Scientist: Which surface does this minibinder cover? The target is a PepSY domain-containing protein from Laribacter, possibly just one domain of it.

Target: MSPAPYAVALLAFSSTPVLADPPATPCTQAPRSEWMSDEKLLTAVRQQGYKLKRFDMERNCAEVEGWNAQGARVELRLDPTSARVVSCKYK

Starting binder: ETIIEEMIRIVKKEIEEAKKEKDKDSRIIEIDFENEDGETEYSLFLKLDNNKPPHLHAIGFDEDEIEEIQEEFPDIVIYIDEDFEEFLNLQ

Modelled complex:
């Protein structure tokens, strides 16, 4: 006589969310109407000591490819409301 | 090849490259020529907007040189504008 006790795994099956690629991290949450113009962004970047090769205005960020004051090639992501450098990659 | 012809070739290349990158809202490319003393003699800023014709801002060119560039790009507006250069140098 041995009715085995059942350990009922009370797992709530988390029929959980479909995994999706996360959206790209924005450089700002501000709407486009609050963004600086590309001319002002470029001026601010040059005032910080960068030389421009290429500037890209994207939906969530501004990107600069160019050179820093030491002549090292860099790729910057900027907050387009302020020209603040959010990230810098050396190339 | 002359300096102006080389700069025209670079502009053509950048326009063709931009057709491959549909995720950018706009792009600005700076094309500089430095003389033997290391001073910038010519600058072109090529502005490429999604859904708009490209345009150029030209700094340091004379009238004959601008006409040469315009002949190669009859559909591109060329601004010869010290005000654009002034905006780039604001502090």
């Amino acid at each position: 006589m041995s009715p085995a006790p059942y350990a009922v795994a009370l797992l709530a099956f988390s029929s959980t969310p479909v995994l999706a690629d996360p959206p790209a991290t924005p450089c700002t949450q501000a709407p486009r109407s609050e963004w600086m113009s590309d001319e002002k962004l470029l001026t601010a970047v040059r005032q910080q000591g960068y030389k421009l090769k290429r500037f890209d205005m994207e939906r969530n960020c501004a990107e600069v490819e160019g050179w820093n004051a030491q002549g090292a090639r860099v790729e910057l992501r900027l907050d387009p409301t302020s020209a603040r450098v959010v990230s810098c990659k050396y190339k | 090849e002359t300096i102006i012809e080389e700069m025209i070739r670079i502009v053509k290349k950048e326009i063709e490259e931009a057709k491959k990158e549909k995720d950018k809202d706009s792009r600005i490319i700076e094309i500089d020529f430095e003389n033997e003393d290391g001073e910038t003699e010519y600058s072109l800023f090529l502005k490429l907007d999604n859904n708009k014709p490209p345009h150029l801002h030209a700094i340091g060119f004379d009238e004959d040189e601008i006409e040469e560039i315009q002949e190669e790009f009859p559909d591109i507006v060329i601004y010869i504008d010290e005000d654009f250069e002034e905006f780039l140098n604001l502090q």

Colleague: It covers an exposed strand and the neighbouring helical surface. The binder's first strand pairs with target Lys53, Phe55 and Met57 through backbone hydrogen bonds, while its last helix lies near target Leu42. All structures and binding outcomes here are computed, not measured.

Scientist: The first trial mutates the binder with K24L and R27N. Do they make the association less stable?

Colleague: Yes, far less stable, by prediction. Loop residue Lys24 forms a salt bridge with target Glu58, and strand residue Arg27 with target Asp56. The variant has no reliable pose, but removing positive charge opposite this acidic patch may be costly.

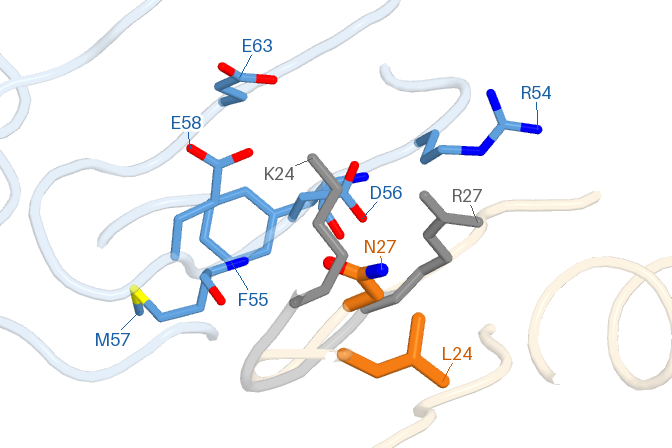
R27N and K24L, laid onto the earlier pose near target Asp56 and Glu58, with old side chains gray, new ones orange and target residues blue. Throughout, dashed lines are the polar contacts of just the one model drawn; only those that persist from model to model count as bonds in the text.

Scientist: Do D25E and N35P make the binder stick better?

Colleague: No, predicted binding is worse. On the first strand, Glu25 keeps aspartate's salt bridge to target Arg32 and backbone bond to Met57, but its packing shifts from Met57 to target Glu58 and Arg59. Loop position 35 has no steady contact either way, so the cause is unclear.

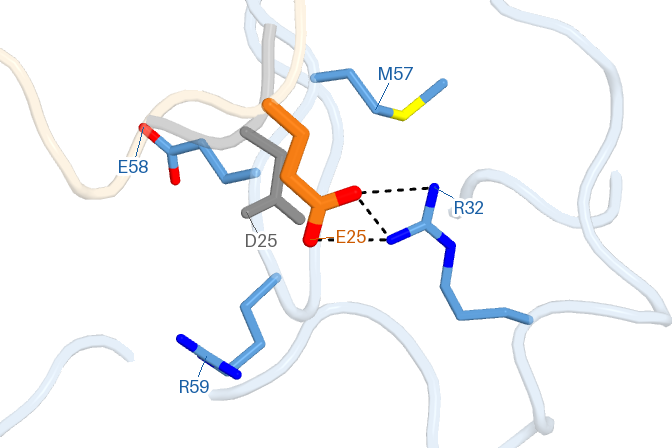
D25E beside target Arg32, Met57, Glu58 and Arg59.

Scientist: Is the variant with K24R, E30Q, D32Y and L88V an improvement?

Colleague: No, it is a large predicted regression, with no trustworthy pose. Arginine preserves the charge at 24, but Glu30, against target Leu52, and Asp32, near target Lys51, both lose theirs. Valine also shortens the side chain resting on target Leu42. Any of these could matter.

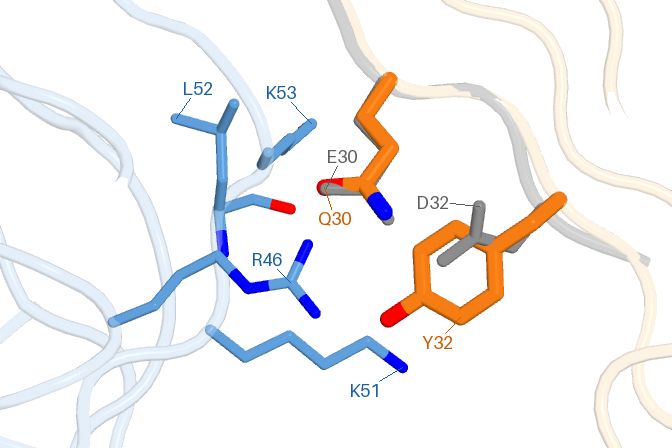
E30Q and D32Y, laid onto the earlier pose near target Lys51 and Leu52.

Scientist: Do D32Y and T40I do anything to binding?

Colleague: Yes, they greatly weaken it in the prediction. Tyr32 packs against target Lys51, which the aspartate only grazes, and loop residue Ile40 now brushes it too. Perhaps that lysine prefers an acidic neighbour to extra bulk.

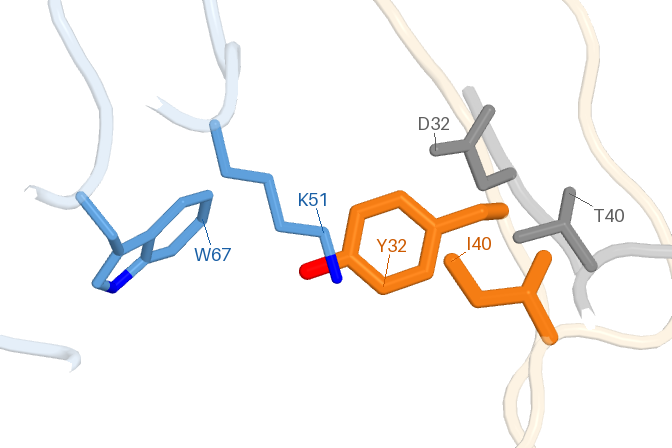
D32Y and T40I near target Lys51 and Trp67.

Scientist: Do I10E and F84Y destabilize the complex?

Colleague: No, the modelled association becomes more stable. In the last helix, Phe84 only skims target Glu39, whereas tyrosine's hydroxyl allows a hydrogen bond to it. Binder Leu88 also gains packing there. Position 10, in the first helix, has no steady contact, though it could contribute indirectly. Both mutations enter the working design.

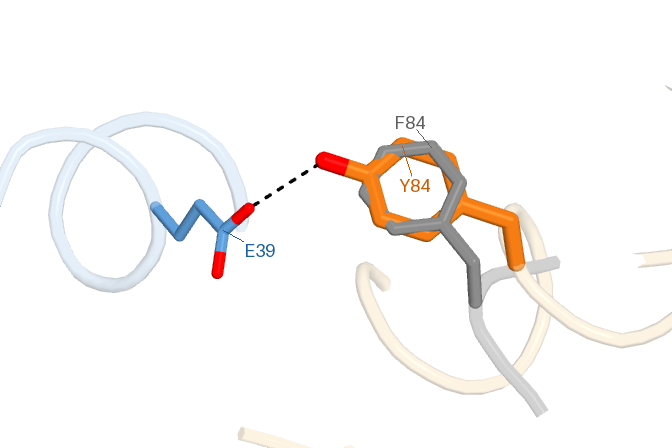
F84Y beside target Glu39, with the old binder laid onto the new pose.

Scientist: Is binding tighter with V11A, E21N, E39K and Y84F?

Colleague: No, it is expected to be worse. Restoring phenylalanine removes the hydrogen bond to target Glu39, which fits a useful role for the hydroxyl. Binder positions 11, 21 and 39 have no steady contact before or after, but their effects cannot be separated out.

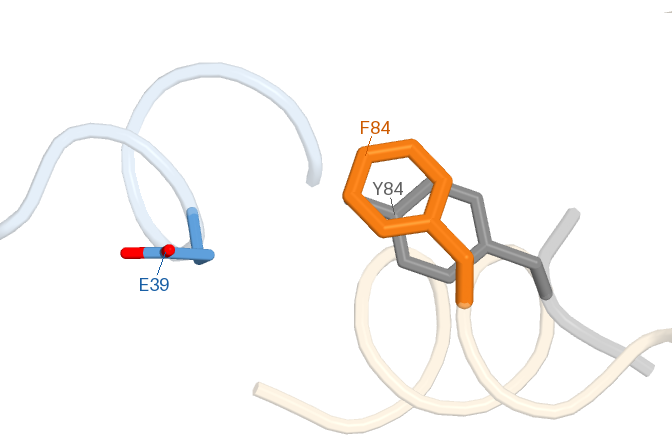
Y84F beside target Glu39.

Scientist: Do R27D, I28V, E30M and L90F improve on the working design?

Colleague: No, predicted binding falls sharply, and no dependable pose emerges. Aspartate would put a negative charge beside target Asp56. Valine trims Ile28, which packs against target Asp38, Leu42 and Phe55, and methionine cannot keep the salt bridge Glu30 now makes to target Arg46. Leu90 is only at the fringe, near target Thr43.

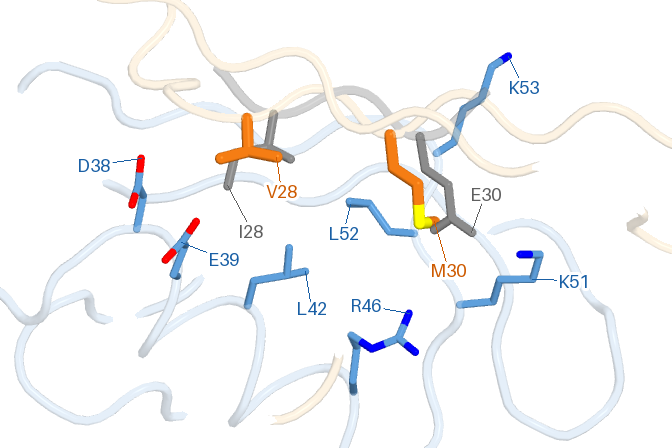
I28V and E30M, laid onto the earlier pose near target Leu42, Arg46 and Leu52.

Scientist: Do N35P and E36P have any effect?

Colleague: Yes, computed binding is much weaker. Neither original loop residue contacts the target steadily, and Pro36 actually gains packing against target Trp67. Contacts don't explain the loss, but consecutive prolines restrict the backbone and may distort the loop.

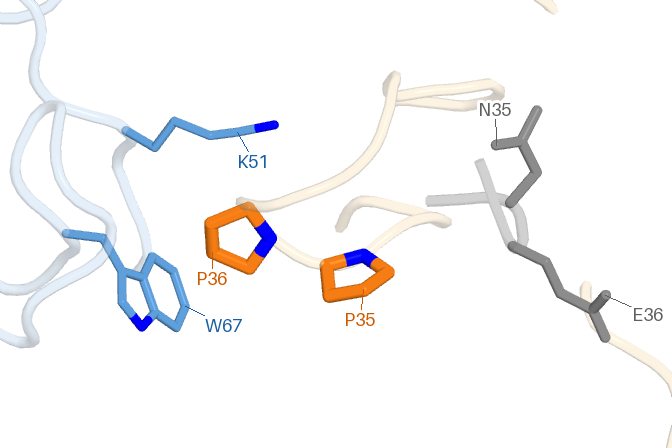
E36P and N35P near target Lys51 and Trp67, with the old binder laid onto the new pose.

Scientist: Is the association less stable with K24F, D25E, I29V and T40I?

Colleague: No, it is predicted to be more stable. Phe24 gives up lysine's salt bridges to target Asp56 and Glu58 but still packs against Asp56, so charge seems dispensable here. Glu25 keeps the links to target Arg32 and Met57. Val29, like isoleucine, only grazes target Lys53 and Arg54, and Ile40 brushes target Lys51.

No single mutation earns the credit, and all four join the working design. Since D25E and T40I appear in earlier losses, suspicion there shifts toward their partners, N35P and D32Y.

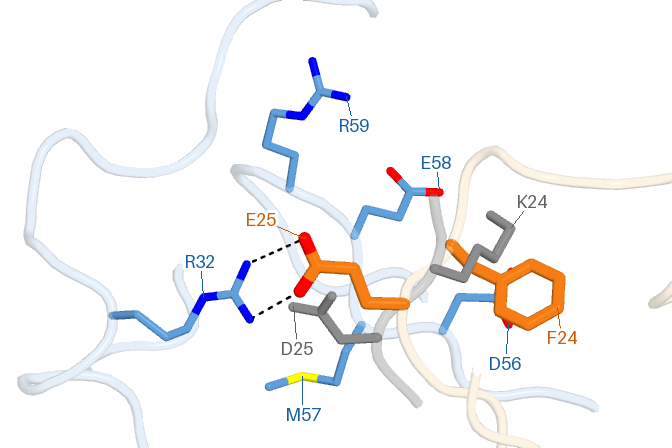
D25E and K24F near target Arg32, Asp56, Met57 and Glu58.

Scientist: Do E14K, F24L, E25Q and V29L give a better grip?

Colleague: No, modelled binding is worse. Lys14, in the first helix, loses glutamate's salt bridge to target Arg54, and neutral Gln25 loses the one to target Arg32. Leu24 still packs against target Asp56, and Leu29 now leans on Arg54. The lost charge pairs are the likeliest explanation.

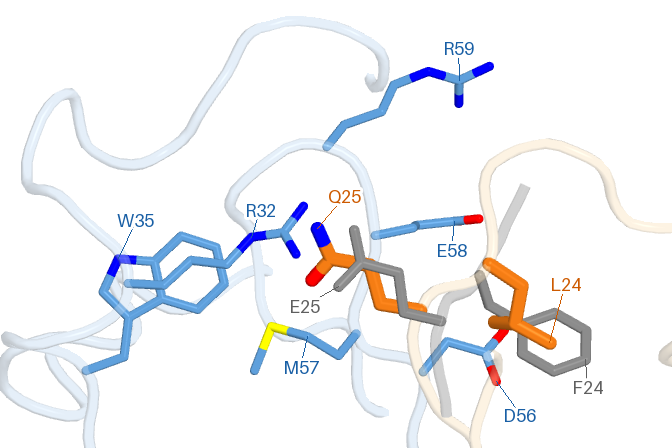
E25Q and F24L near target Arg32, Asp56 and Met57.

Scientist: Are E36P and D81V a step forward?

Colleague: No, predicted binding is neither better nor worse, and neither is kept. Both loop positions lack steady target contacts before and after. Proline seems tolerable at 36, which suggests the double-proline problem involves position 35 or the combination.

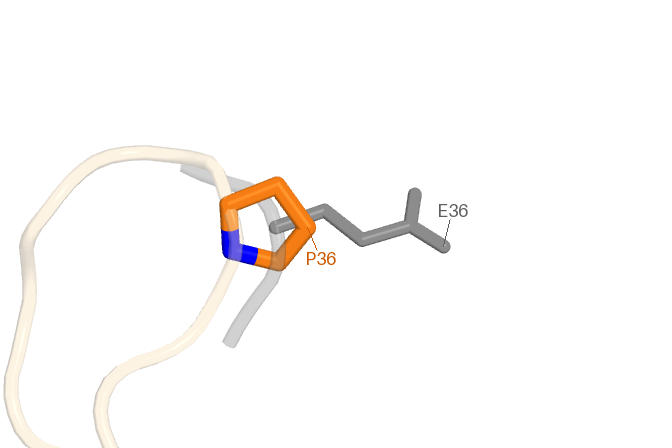
E36P, with no target residue close enough to draw.

Scientist: Do R9E, E25D, S26K and D81V change binding at all?

Colleague: Yes, they are expected to weaken it. Lys26 keeps serine's backbone bond to target Met57 and adds a salt bridge to target Asp38, but the shorter Asp25 loses target Arg32. Aspartate makes that bridge in the starting design, so its reach apparently depends on context. Positions 9 and 81 have no steady contact.

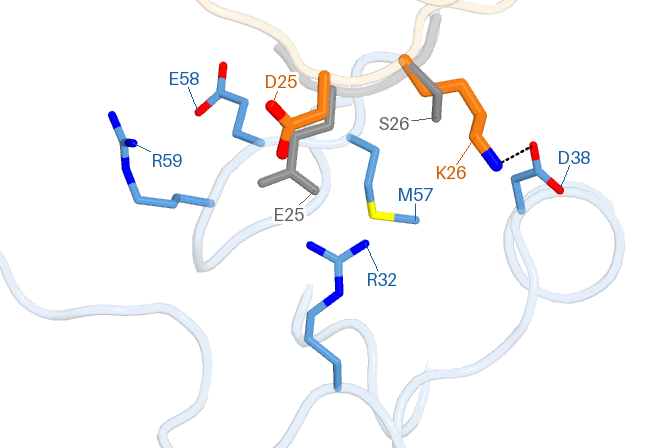
E25D and S26K near target Arg32, Asp38 and Met57.

Scientist: Do E25N, R27K, I28R and V29R loosen the association?

Colleague: Yes, greatly, according to the prediction. Arg28 gains salt bridges to target Asp38 and Glu39, while Lys27 and Arg29 both pair with target Asp56. However, Asn25 loses target Arg32, Arg29 crowds the like-charged target Arg54, and binder Phe24 and Glu30 lose packing. Placing a charge against target Leu42 and Phe55 may also cost more than the new bridges repay.

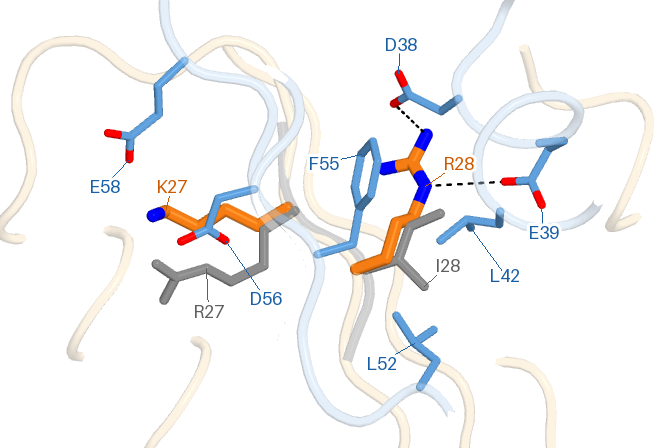
I28R and R27K near target Asp38, Glu39, Leu42, Phe55 and Asp56.

Scientist: Does the binder hold on better with E25K, K47E, E85V and L90D?

Colleague: No, predicted binding is far worse, and the pose is uncertain. Glu25 pairs with target Arg32, and Lys47, on the second strand, with target Asp38. Reversing those charges would plausibly turn attraction into repulsion. In the last helix, Glu85 has no steady contact and Leu90 only skims target Thr43.

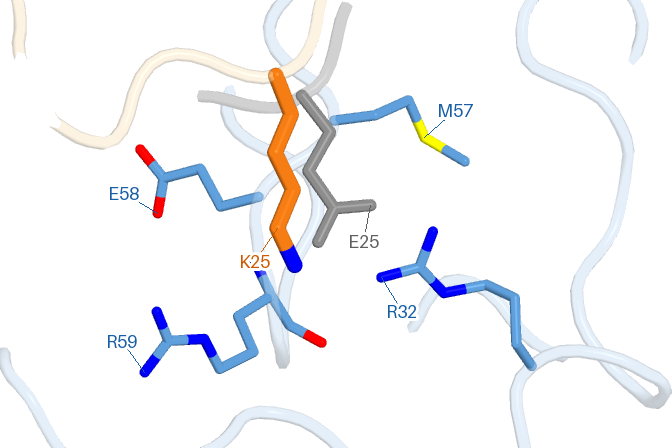
E25K, laid onto the earlier pose near target Arg32 and Met57.

Scientist: Do D23S and D64K represent an improvement?

Colleague: No, computed binding is about the same, so neither is carried forward. Serine removes a negative charge from the loop beside target Glu58, suggesting that this repulsion costs little. Position 64, in the second helix, has no steady contact with either side chain.

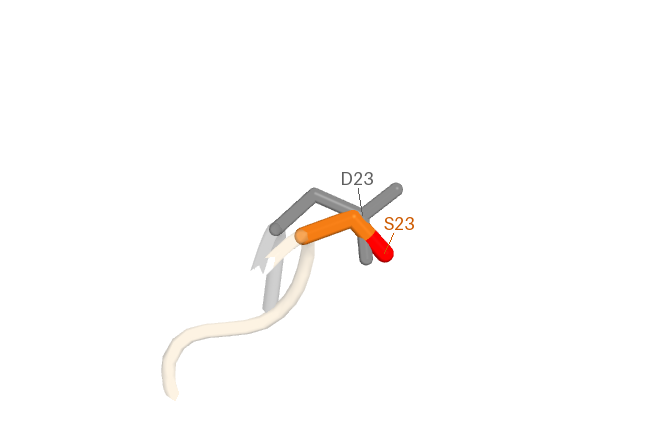
D23S, with no target residue near enough to show.

Scientist: Do E25S and E30D make any difference?

Colleague: Yes, they sharply weaken predicted binding. Ser25 hydrogen-bonds to the backbone of target Met57 but loses the Arg32 bridge. Glu30 by now bridges target Arg46 and Lys51 and packs against Leu52, whereas Asp30 keeps only the backbone bond to target Lys53. Binder Asp32 also loses its bridge to Lys51. The charge at 30 is unchanged, so length appears to matter.

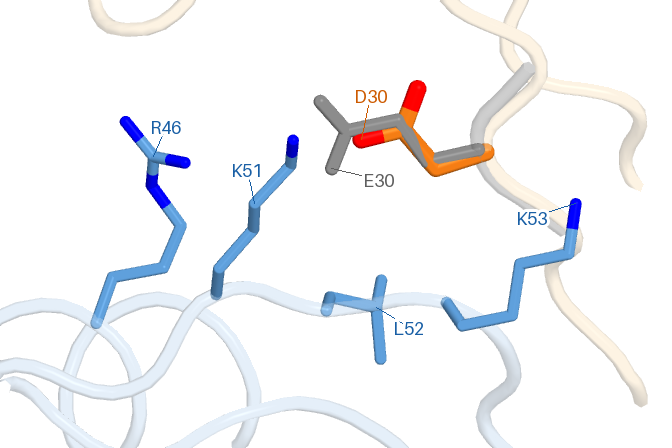
E30D near target Arg46, Lys51, Leu52 and Lys53.

Scientist: Do V29F and I40V make the complex less stable?

Colleague: Yes, modelled stability drops. Phe29 packs against target Arg54, which valine only grazes, but binder Glu14 loses its salt bridge to that arginine. Val40 loses the light touch on target Lys51, and binder Glu30 no longer bridges to it. The bulky ring may disturb the surrounding charge pairs.

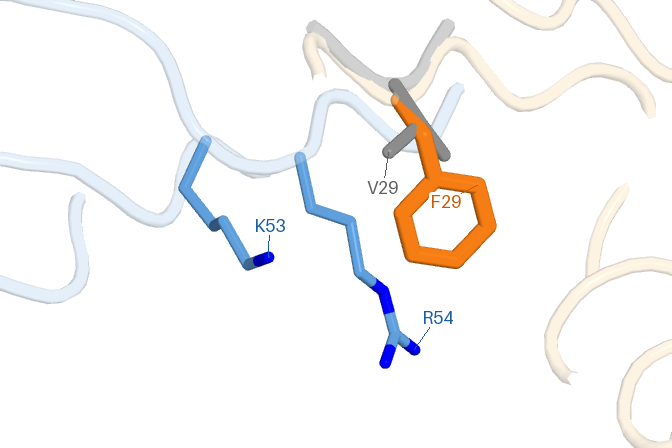
V29F beside target Lys53 and Arg54.

Scientist: Do I28M and Y84T help the binder stick?

Colleague: No, binding is predicted to be worse. Met28 keeps the backbone bond to target Phe55, but of isoleucine's packing partners retains only target Leu42, where binder Leu88 also loses contact. Branched isoleucine may fill this site better. Tyr84 has no steady contact in the current working design, nor does threonine, so its earlier hydrogen bond looks dispensable.

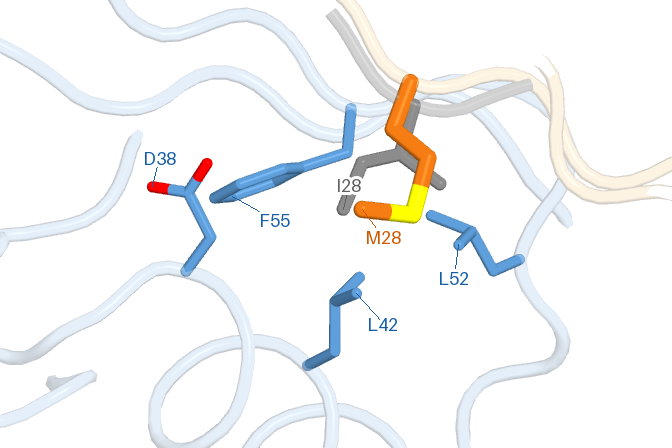
I28M near target Asp38, Leu42 and Phe55.

Scientist: Is the variant with E25P, E30M, Y84K and E85A an improvement?

Colleague: No, it is a large predicted regression without a credible pose. Proline and methionine remove the acids that pair with target Arg32, Arg46 and Lys51, and proline lacks the backbone hydrogen often needed for strand pairing. Positions 84 and 85 have no steady contacts to lose, making the strand mutations the likelier cause.

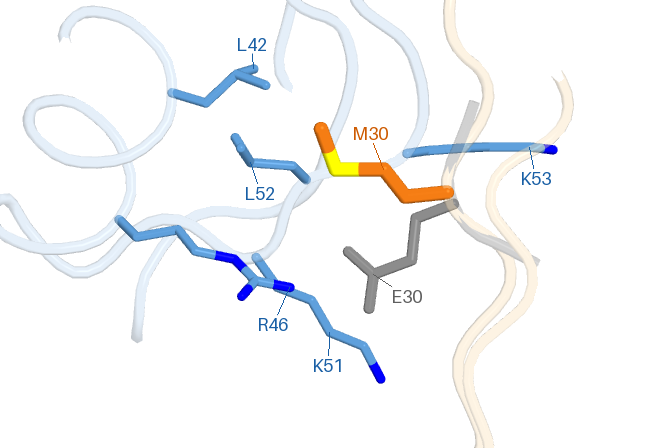
E30M, near target Arg46, Lys51 and Leu52.

Scientist: Which design is best overall, and what does this target want?

Colleague: The best carries I10E, K24F, D25E, I29V, T40I and F84Y. Its predicted binding is far better than the starting binder's, with a confidently modelled interface.

Final binder: ETIIEEMIREVKKEIEEAKKEKDFESRIVEIDFENEDGEIEYSLFLKLDNNKPPHLHAIGFDEDEIEEIQEEFPDIVIYIDEDYEEFLNLQ

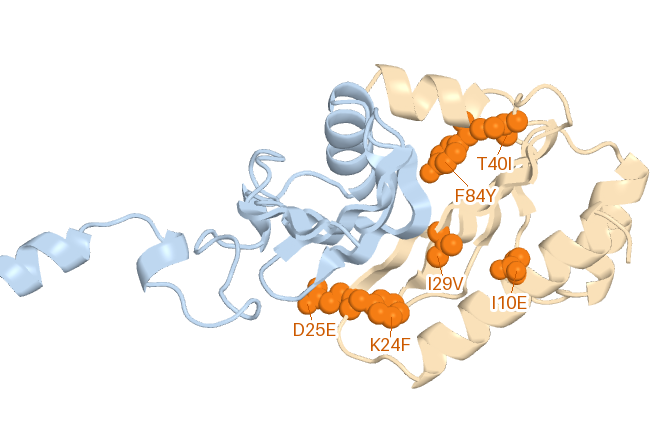
The final complex, with the target pale blue, the binder pale orange and side chains that differ from the start as orange spheres.

Colleague: The predictions favor a binder strand paired along target Lys53 to Met57, with hydrophobic Ile28 against target Leu42 and Phe55, supported by Leu88. Around it they favor matched charges: long acidic side chains at 25 for target Arg32 and at 30 for target Arg46 and Lys51, Asp32 for Lys51, and Glu14 and Glu17 for target Arg54. Binder Arg27 and Lys47 answer target Asp56 and Asp38. Phenylalanine suits position 24, and small valine suits 29.

Since mutations come in groups, these preferences are inferences. The predictions argue against neutralizing or reversing those charges, shortening Glu30, replacing Ile28, adding bulk at 29 or 32, and putting proline at 25 or 35.